Editing a minibinder against dihydroneopterin aldolase

The target is a bacterial dihydroneopterin aldolase.

Target sequence: MDIIFLRGLQIETIIGIYAWERETRQTVILDIEMGCDIRNAGKTDSIDHALDYKAVSKHLISFVAQSEFFLVEKLAEEIASTLLNNFKVPWLRLTLNKKGAIRGASDVGIIIERGEKP

Starting binder sequence: QSRQERAEERAARLLYRTIERINREITADESALEADRRSFLRQLAREAVFLRRVARARSPRIDRALEALFEFADQMFGVSREEFERIIREVQ

Computed backbone of the complex, before any changes:
């Protein structure tokens, strides 16, 4: 299984259950690994055989920036659903980092894995 | 929307923009949390003074903004409501 990745994708969004969080934007950072097979794209140099990771990035930026979820778990599930269902990514690993969310920690977040490794 | 309601809305927005800015500054430079702690807490305390001055007897919007402010101060800086009230009195 080959992997295409996006790392350090920073998006401002509304996330969290606390009163101040509902009224302010916070930065979340996404790292995304997506299962693929690059052999056909590598042989043909054709975009028809490649995951359009620019389209993925653009869509996620818009989706997350417009979202107002309470839980990072819900935001992560929605991101994963988009990749699996809309972009037909067969497998992914997502790290969602809610930087600055807990006093005393550099960051806090979740790592989820969804789909079936091809 | 009355003049009083517009004034309360504006005051709450200023408070939220201050919270957002401080949070963004600390996220960008984590050392600022301790290096600028007193300055940030005093900026937040001055917002509380302003909110209370704008408020009339019962203002749900101002009450929610103050709740958000105390919550943020506790979560970001570990200051209790009692400690933050002391800072508010200091900046009045």
């Amino acid at each position: 299984m080959d992997i295409i990745f996006l790392r350090g994708l920073q998006i401002e969004t509304i996330i969290g259950i606390y009163a101040w969080e509902r009224e302010t934007r916070q930065t979340v950072i996404l790292d995304i690994e997506m299962g693929c097979d690059i052999r056909n794209a590598g042989k043909t140099d054709s975009i028809d055989h490649a995951l359009d990771y620019k389209a993925v990035s653009k869509h996620l930026i818009s989706f997350v920036a417009q979202s107002e979820f309470f839980l990072v778990e819900k935001l992560a599930e929605e991101i994963a659903s988009t990749l699996l269902n809309n972009f037909k990514v067969p497998w992914l690993r997502l790290t969602l980092n809610k930087k600055g969310a807990i006093r005393g920690a550099s960051d806090v977040g979740i790592i989820i894995e969804r789909g079936e490794k091809p | 929307q009355s003049r009083q309601e517009r004034a309360e809305e504006r005051a709450a927005r200023l408070l939220y923009r201050t919270i957002e800015r401080i949070n963004r500054e600390i996220t960008a430079d984590e050392s600022a949390l301790e290096a600028d702690r007193r300055s940030f807490l005093r900026q937040l305390a001055r917002e509380a003074v302003f909110l209370r001055r704008v408020a009339r007897a019962r203002s749900p919007r101002i009450d929610r903004a103050l709740e958000a402010l105390f919550e943020f101060a506790d979560q970001m800086f570990g200051v209790s409501r009692e400690e933050f009230e002391r800072i508010i009195r200091e900046v009045q």

Every structure and binding outcome described here was predicted by computation, not measured.

The first variant combined E20D and F77Q. Binder E20, in helix 1, lay against target T24 and held target R25 through a salt bridge and a hydrogen bond to its backbone; F77, in helix 3, only grazed target R103. The computed result was much weaker binding, so the starting design remained the running best. D20 kept only the T24 contact, while Q77 still grazed R103. Aspartate is one carbon shorter than glutamate and may have reached R25 poorly, though F77Q could share the blame.

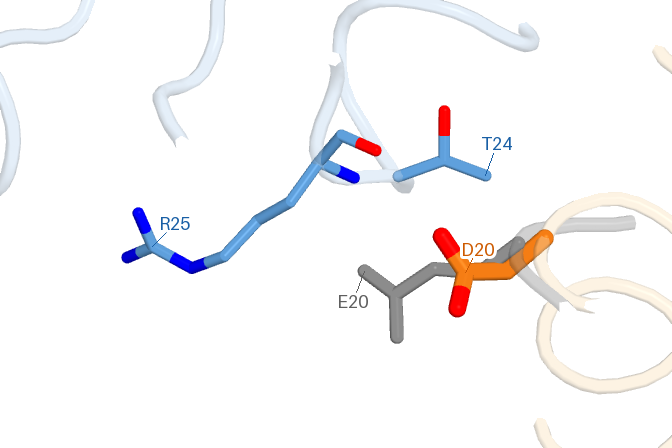
E20D beside target T24 and R25, with the old side chain gray, the new one orange and target residues blue. Here and below, any dashes link polar atoms that lie close in one sampled model; a bond that most other predictions lack is treated as absent in the text.

Next came T27S with E30R. Binder T27, in helix 1, rested on target K99, and E30, in helix 2, on target S106. Judged against the running best, the predicted effect was about neutral, and neither edit was kept. S27 hydrogen-bonded to the K99 backbone, while R30 merely skimmed the target loop from G100 to S106. A small gain and a small loss may have cancelled.

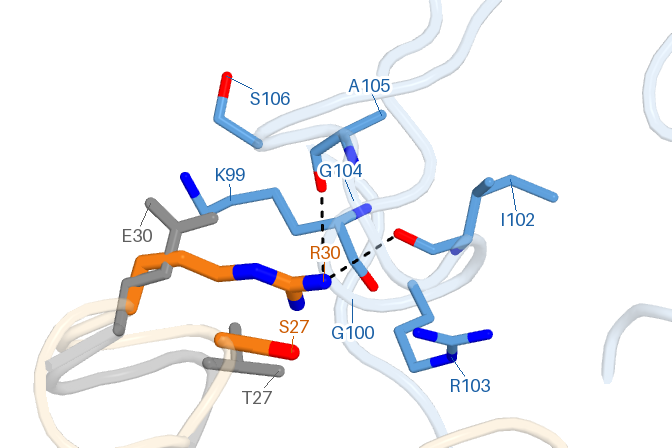
E30R and T27S with target K99, G100 and I102 through S106.

E20L and E67A changed the glutamate holding target R25 and a helix 3 residue with no steady target contact. The pair greatly impaired modelled binding and was dropped. L20 still touched target T24 but lost both links to R25, and binder E71 loosened its hold on target W20. Leucine offers neither charge nor a side-chain hydrogen bond, making it the likelier cause.

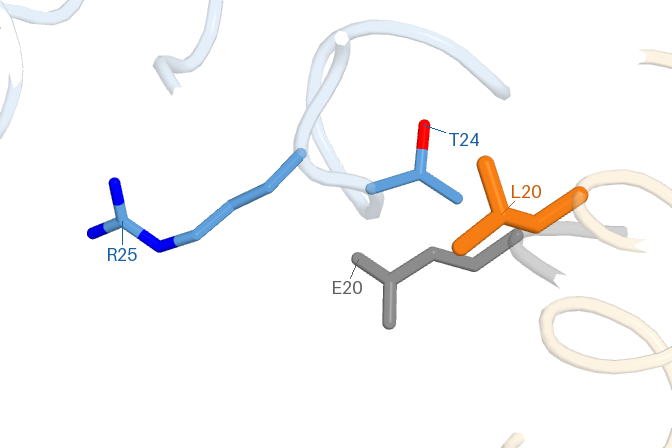
E20L near target T24 and R25.

A68Y and E71I both lay in helix 3. Binder A68 sat against target A19 and W20, while E71 touched target Y18, A19 and W20 and hydrogen-bonded to the backbone of the last two. Introducing these edits sharply decreased predicted affinity, and they were discarded. No reliable bound arrangement emerged, so the new contacts are unknown. Tyrosine may have crowded a tight spot, and isoleucine cannot make glutamate's hydrogen bonds.

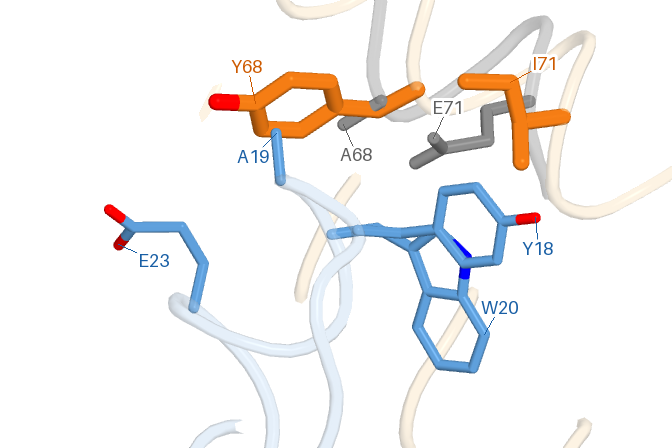
E71I and A68Y with target Y18, A19, W20 and E23.

T27S was then tried alone, removing a methyl group from the residue against target K99. The variant's predicted binding paralleled the running best, which stayed in place. S27 still rested on K99, suggesting that the methyl contributed little.

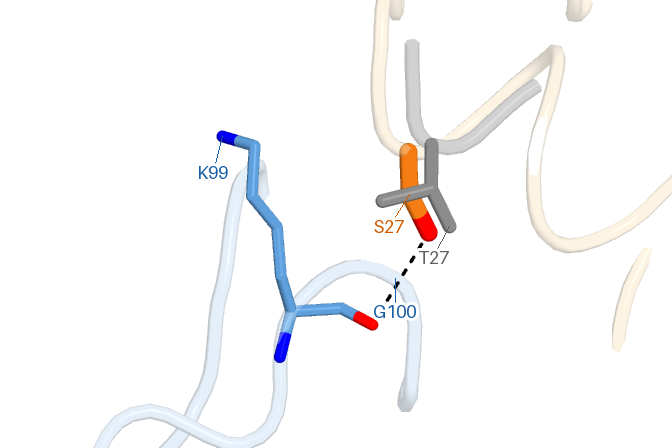
T27S beside target K99 and G100.

The next variant paired T27S with M76Q. Binder T27 contacted target K99, whereas M76, in helix 3, only brushed target G100 and R103. Computed binding was tighter, and this became the running best, carrying both edits forward. Q76 settled against target W20 and hydrogen-bonded to the G100 backbone, while S27 made only glancing contact. Since T27S alone had been neutral, the gain probably came from glutamine, whose amide can pair with exposed backbone.

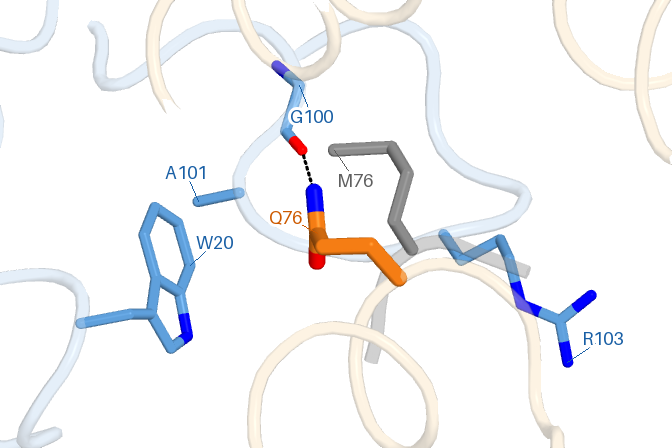
M76Q among target W20, G100, A101 and R103.

L33R replaced a helix 2 leucine that scarcely reached target R103. Its predicted effect was an improvement, and it joined T27S and M76Q in the running best. R33 hydrogen-bonded to the backbone of target G100 and lay along R103. Binder S27 also engaged target K99, and binder E30 gained contact with target A105. Arginine's reach and hydrogen-bond donors apparently suited this loop, despite the positive charge on R103.

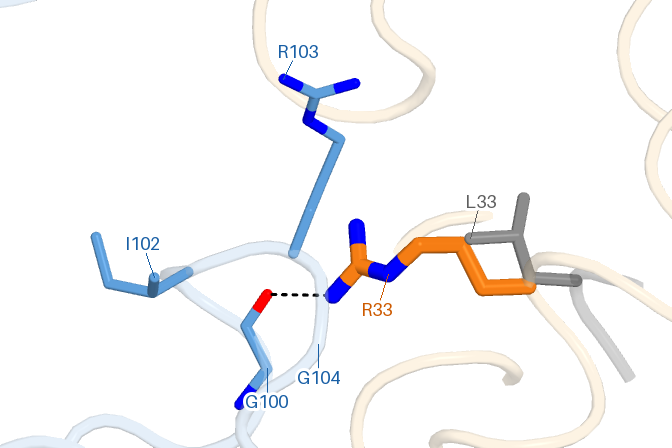
L33R with target G100, I102, R103 and G104.

E30L and Q76K followed. Binder E30 now touched target G104, A105 and S106 and hydrogen-bonded to the G104 backbone; Q76 bridged target W20 and G100. The pair impaired predicted binding and was not kept. K76 preserved glutamine's contacts, but L30 lost G104, and binder S27 no longer rested on target K99. The missing hydrogen bond is a plausible cause, although lysine's added charge could also have mattered.

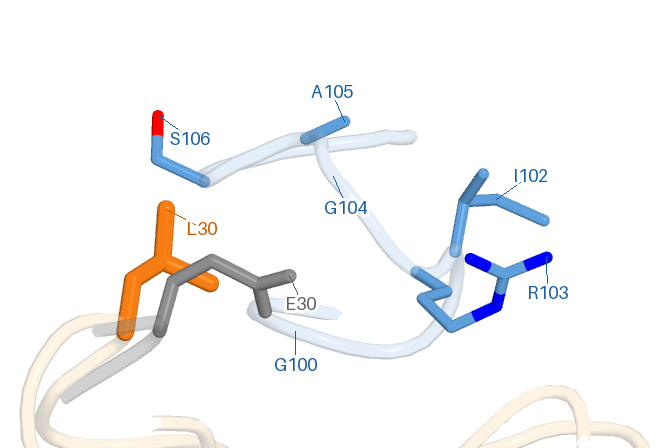
E30L with target G100 and I102 through S106.

E20D returned, this time with F77Y. Binder E20 lay against target T24 and R25 and bonded to the R25 backbone, while F77 grazed target R103. Modelled affinity fell steeply, and both edits were dropped. D20 again lost R25, Y77 remained peripheral, and binder S27 and E30 shed contacts. The repetition pointed toward the shortened side chain without isolating it.

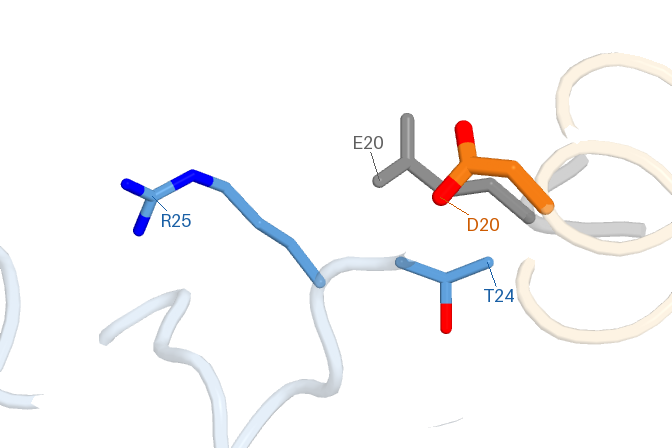
E20D next to target T24 and R25.

Y16N removed a helix 1 aromatic ring lying on target E23 and T24. The variant underperformed the running best in the prediction and was set aside. N16 touched the same residues, but binder N23 lost target W20, and binder S27 and E30 each lost a contact. The broad ring may have helped seat the whole helix.

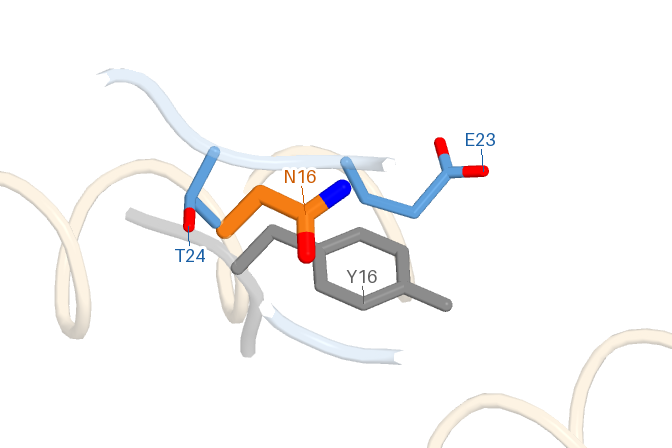
Y16N against target E23 and T24.

N23S shortened a helix 1 residue that leaned on target W20. The calculation gave weaker binding, so the asparagine stayed. S23 hardly reached target W20 or Q26, and binder E30 let go of target G104. Serine was probably too small to fill the space beside the tryptophan.

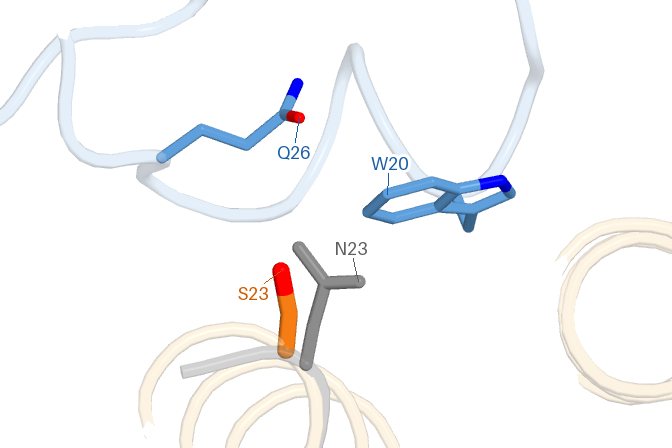
N23S near target W20 and Q26.

E20D was next combined with R24K. Binder E20 held target T24 and R25, and binder R24, one helical turn along, formed a salt bridge with target E12. The predicted effect was a large reduction in binding, and the pair was rejected. Both D20 and K24 hydrogen-bonded to the R25 backbone, but D20 no longer lay against R25, and the E12 bridge vanished. Either loss could have mattered; a backbone bond from position 20 was apparently not enough.

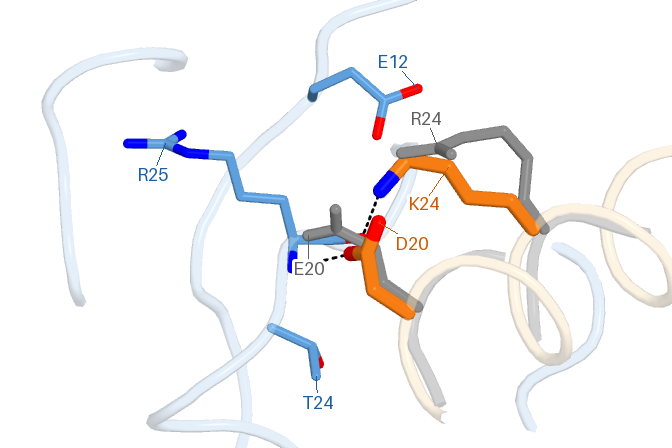
E20D and R24K with target E12, T24 and R25.

F72W enlarged a helix 3 ring that rested on target W20. It severely impaired computed binding and was discarded. W72 still met that tryptophan, but binder N23 lost contact with it, and binder E30 lost target G104. The bulkier ring may have pushed the surrounding interface out of position.

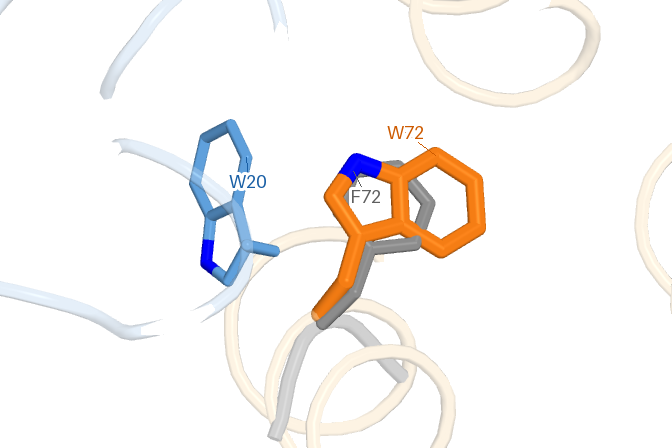
F72W beside target W20.

S27N and Q76N altered two residues that bonded to target backbone, at K99 and G100 respectively. Introducing them greatly decreased expected affinity, and neither was retained. N27 still hydrogen-bonded to K99, but N76 only brushed target W20 and G100, and binder R33 lost its own bond to G100. Asparagine at 76 was probably too short, though N27 may also have shifted the loop.

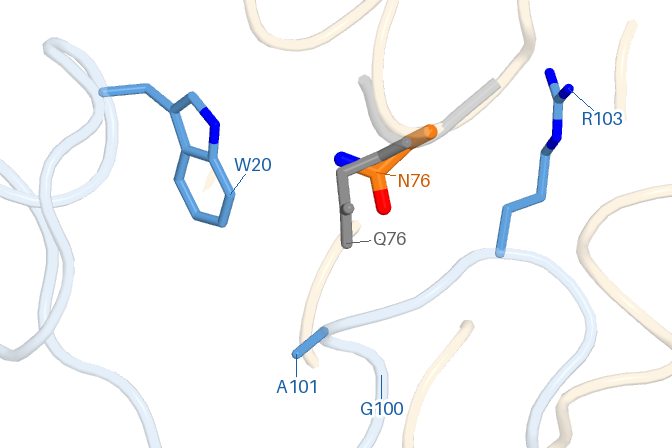
Q76N among target W20, G100, A101 and R103.

E30M and Q76T replaced the binder glutamate bonded to target G104 and the glutamine spanning target W20 and G100. This variant's modelled binding fell short of the running best, which was retained. M30 touched target G100, A105 and S106 without hydrogen-bonding, and T76 only grazed target R103. Two backbone bonds disappeared together, so neither edit could be singled out.

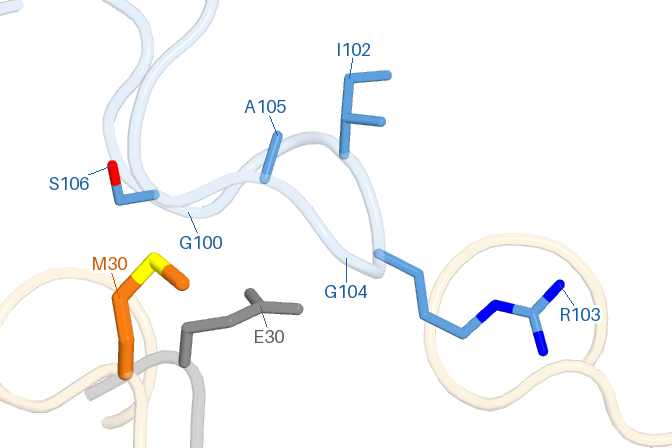
E30M with target G100 and I102 through S106.

Q76Y and F77D changed the same bridging glutamine and its neighbor at the fringe of target R103. Computed binding was far weaker, and the pair was dropped. Y76 lay on target G100, I102 and R103, and D77 formed a salt bridge with R103. However, position 76 gave up target W20 and the G100 hydrogen bond, and binder E30 lost target G104 and A105. The new contacts seemingly could not replace those they displaced.

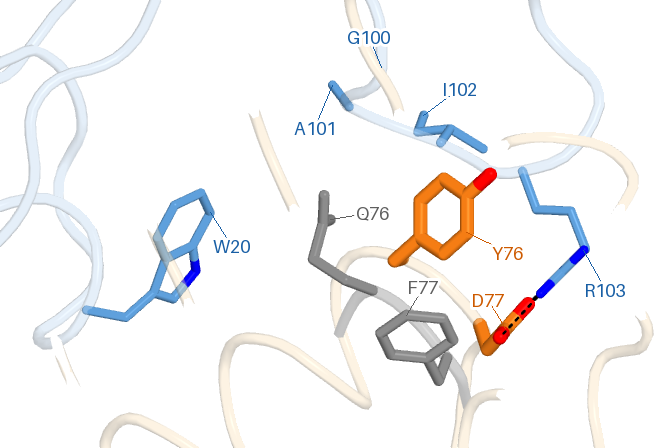
Q76Y and F77D with target W20 and G100 through R103.

R33A trimmed the binder arginine that bonded to target G100 and lay along R103. The predicted effect was a reduction in binding, so the arginine stayed. A33 made no steady target contact, and binder S27 and E30 lost their backbone bonds too. This supported the idea that R33 steadied its neighbors against the loop.

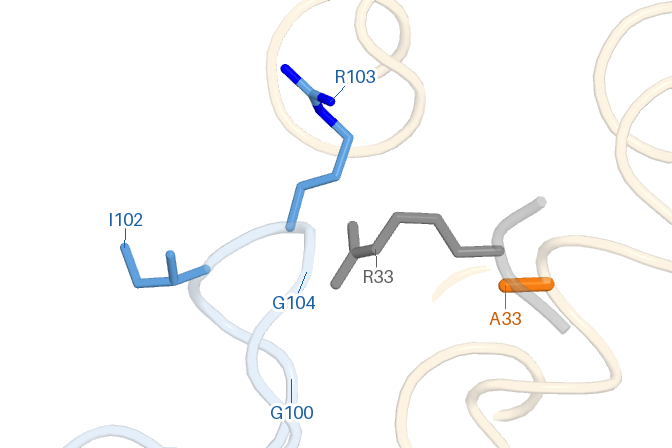
R33A with target G100, I102, R103 and G104.

N23L put a hydrophobic side chain of similar size where the binder asparagine met target W20. It impaired modelled binding and was not kept. L23 still touched W20, while binder S27 and E30 lost their bonds to target K99 and G104. The local contacts do not explain this, though leucine's different shape may have disturbed the fit.

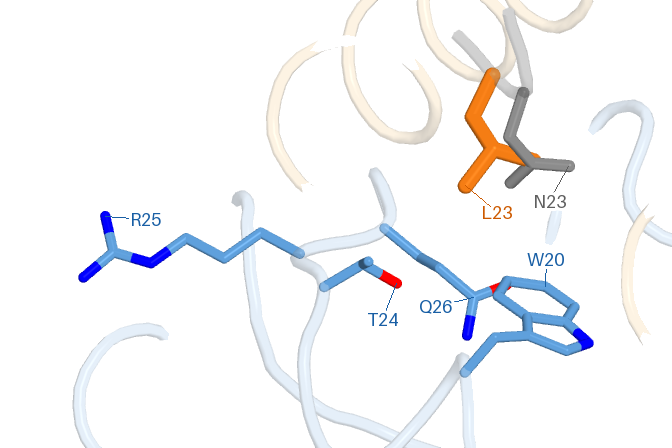
N23L with target W20, T24, R25 and Q26.

The best design overall carried T27S, L33R and M76Q. It was predicted to bind far better than the starting design, with a confidently modelled interface.

Final binder sequence: QSRQERAEERAARLLYRTIERINREISADESAREADRRSFLRQLAREAVFLRRVARARSPRIDRALEALFEFADQQFGVSREEFERIIREVQ

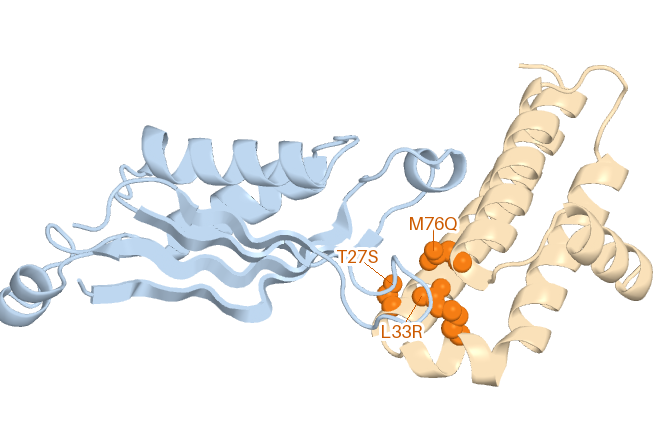
The final complex, with the target pale blue, the binder pale orange and the side chains that differ from the start as orange spheres.

The predictions favor a binder that fits closely around target W20, using binder I19, N23, A68, E71, F72, Q75 and Q76. They prefer asparagine to serine or leucine at 23, and phenylalanine to tryptophan at 72. A small residue at 68 and glutamate at 71 also look worth keeping, although these were only changed together. Along target E23 to R25, the predictions favor tyrosine at binder position 16 and, on the evidence of paired edits, glutamate at 20, with arginine at 24 reaching target E12.

The target loop from K99 to S106 appears to want long polar side chains that hydrogen-bond to its backbone: binder R33 and Q76 at G100, and, less certainly, E30 at G104. Serine and threonine served about equally at binder position 27 when compared directly. The predictions argue against shortening these long side chains, adding bulk beside target W20, or giving up backbone hydrogen bonds for hydrophobic contact or a peripheral salt bridge.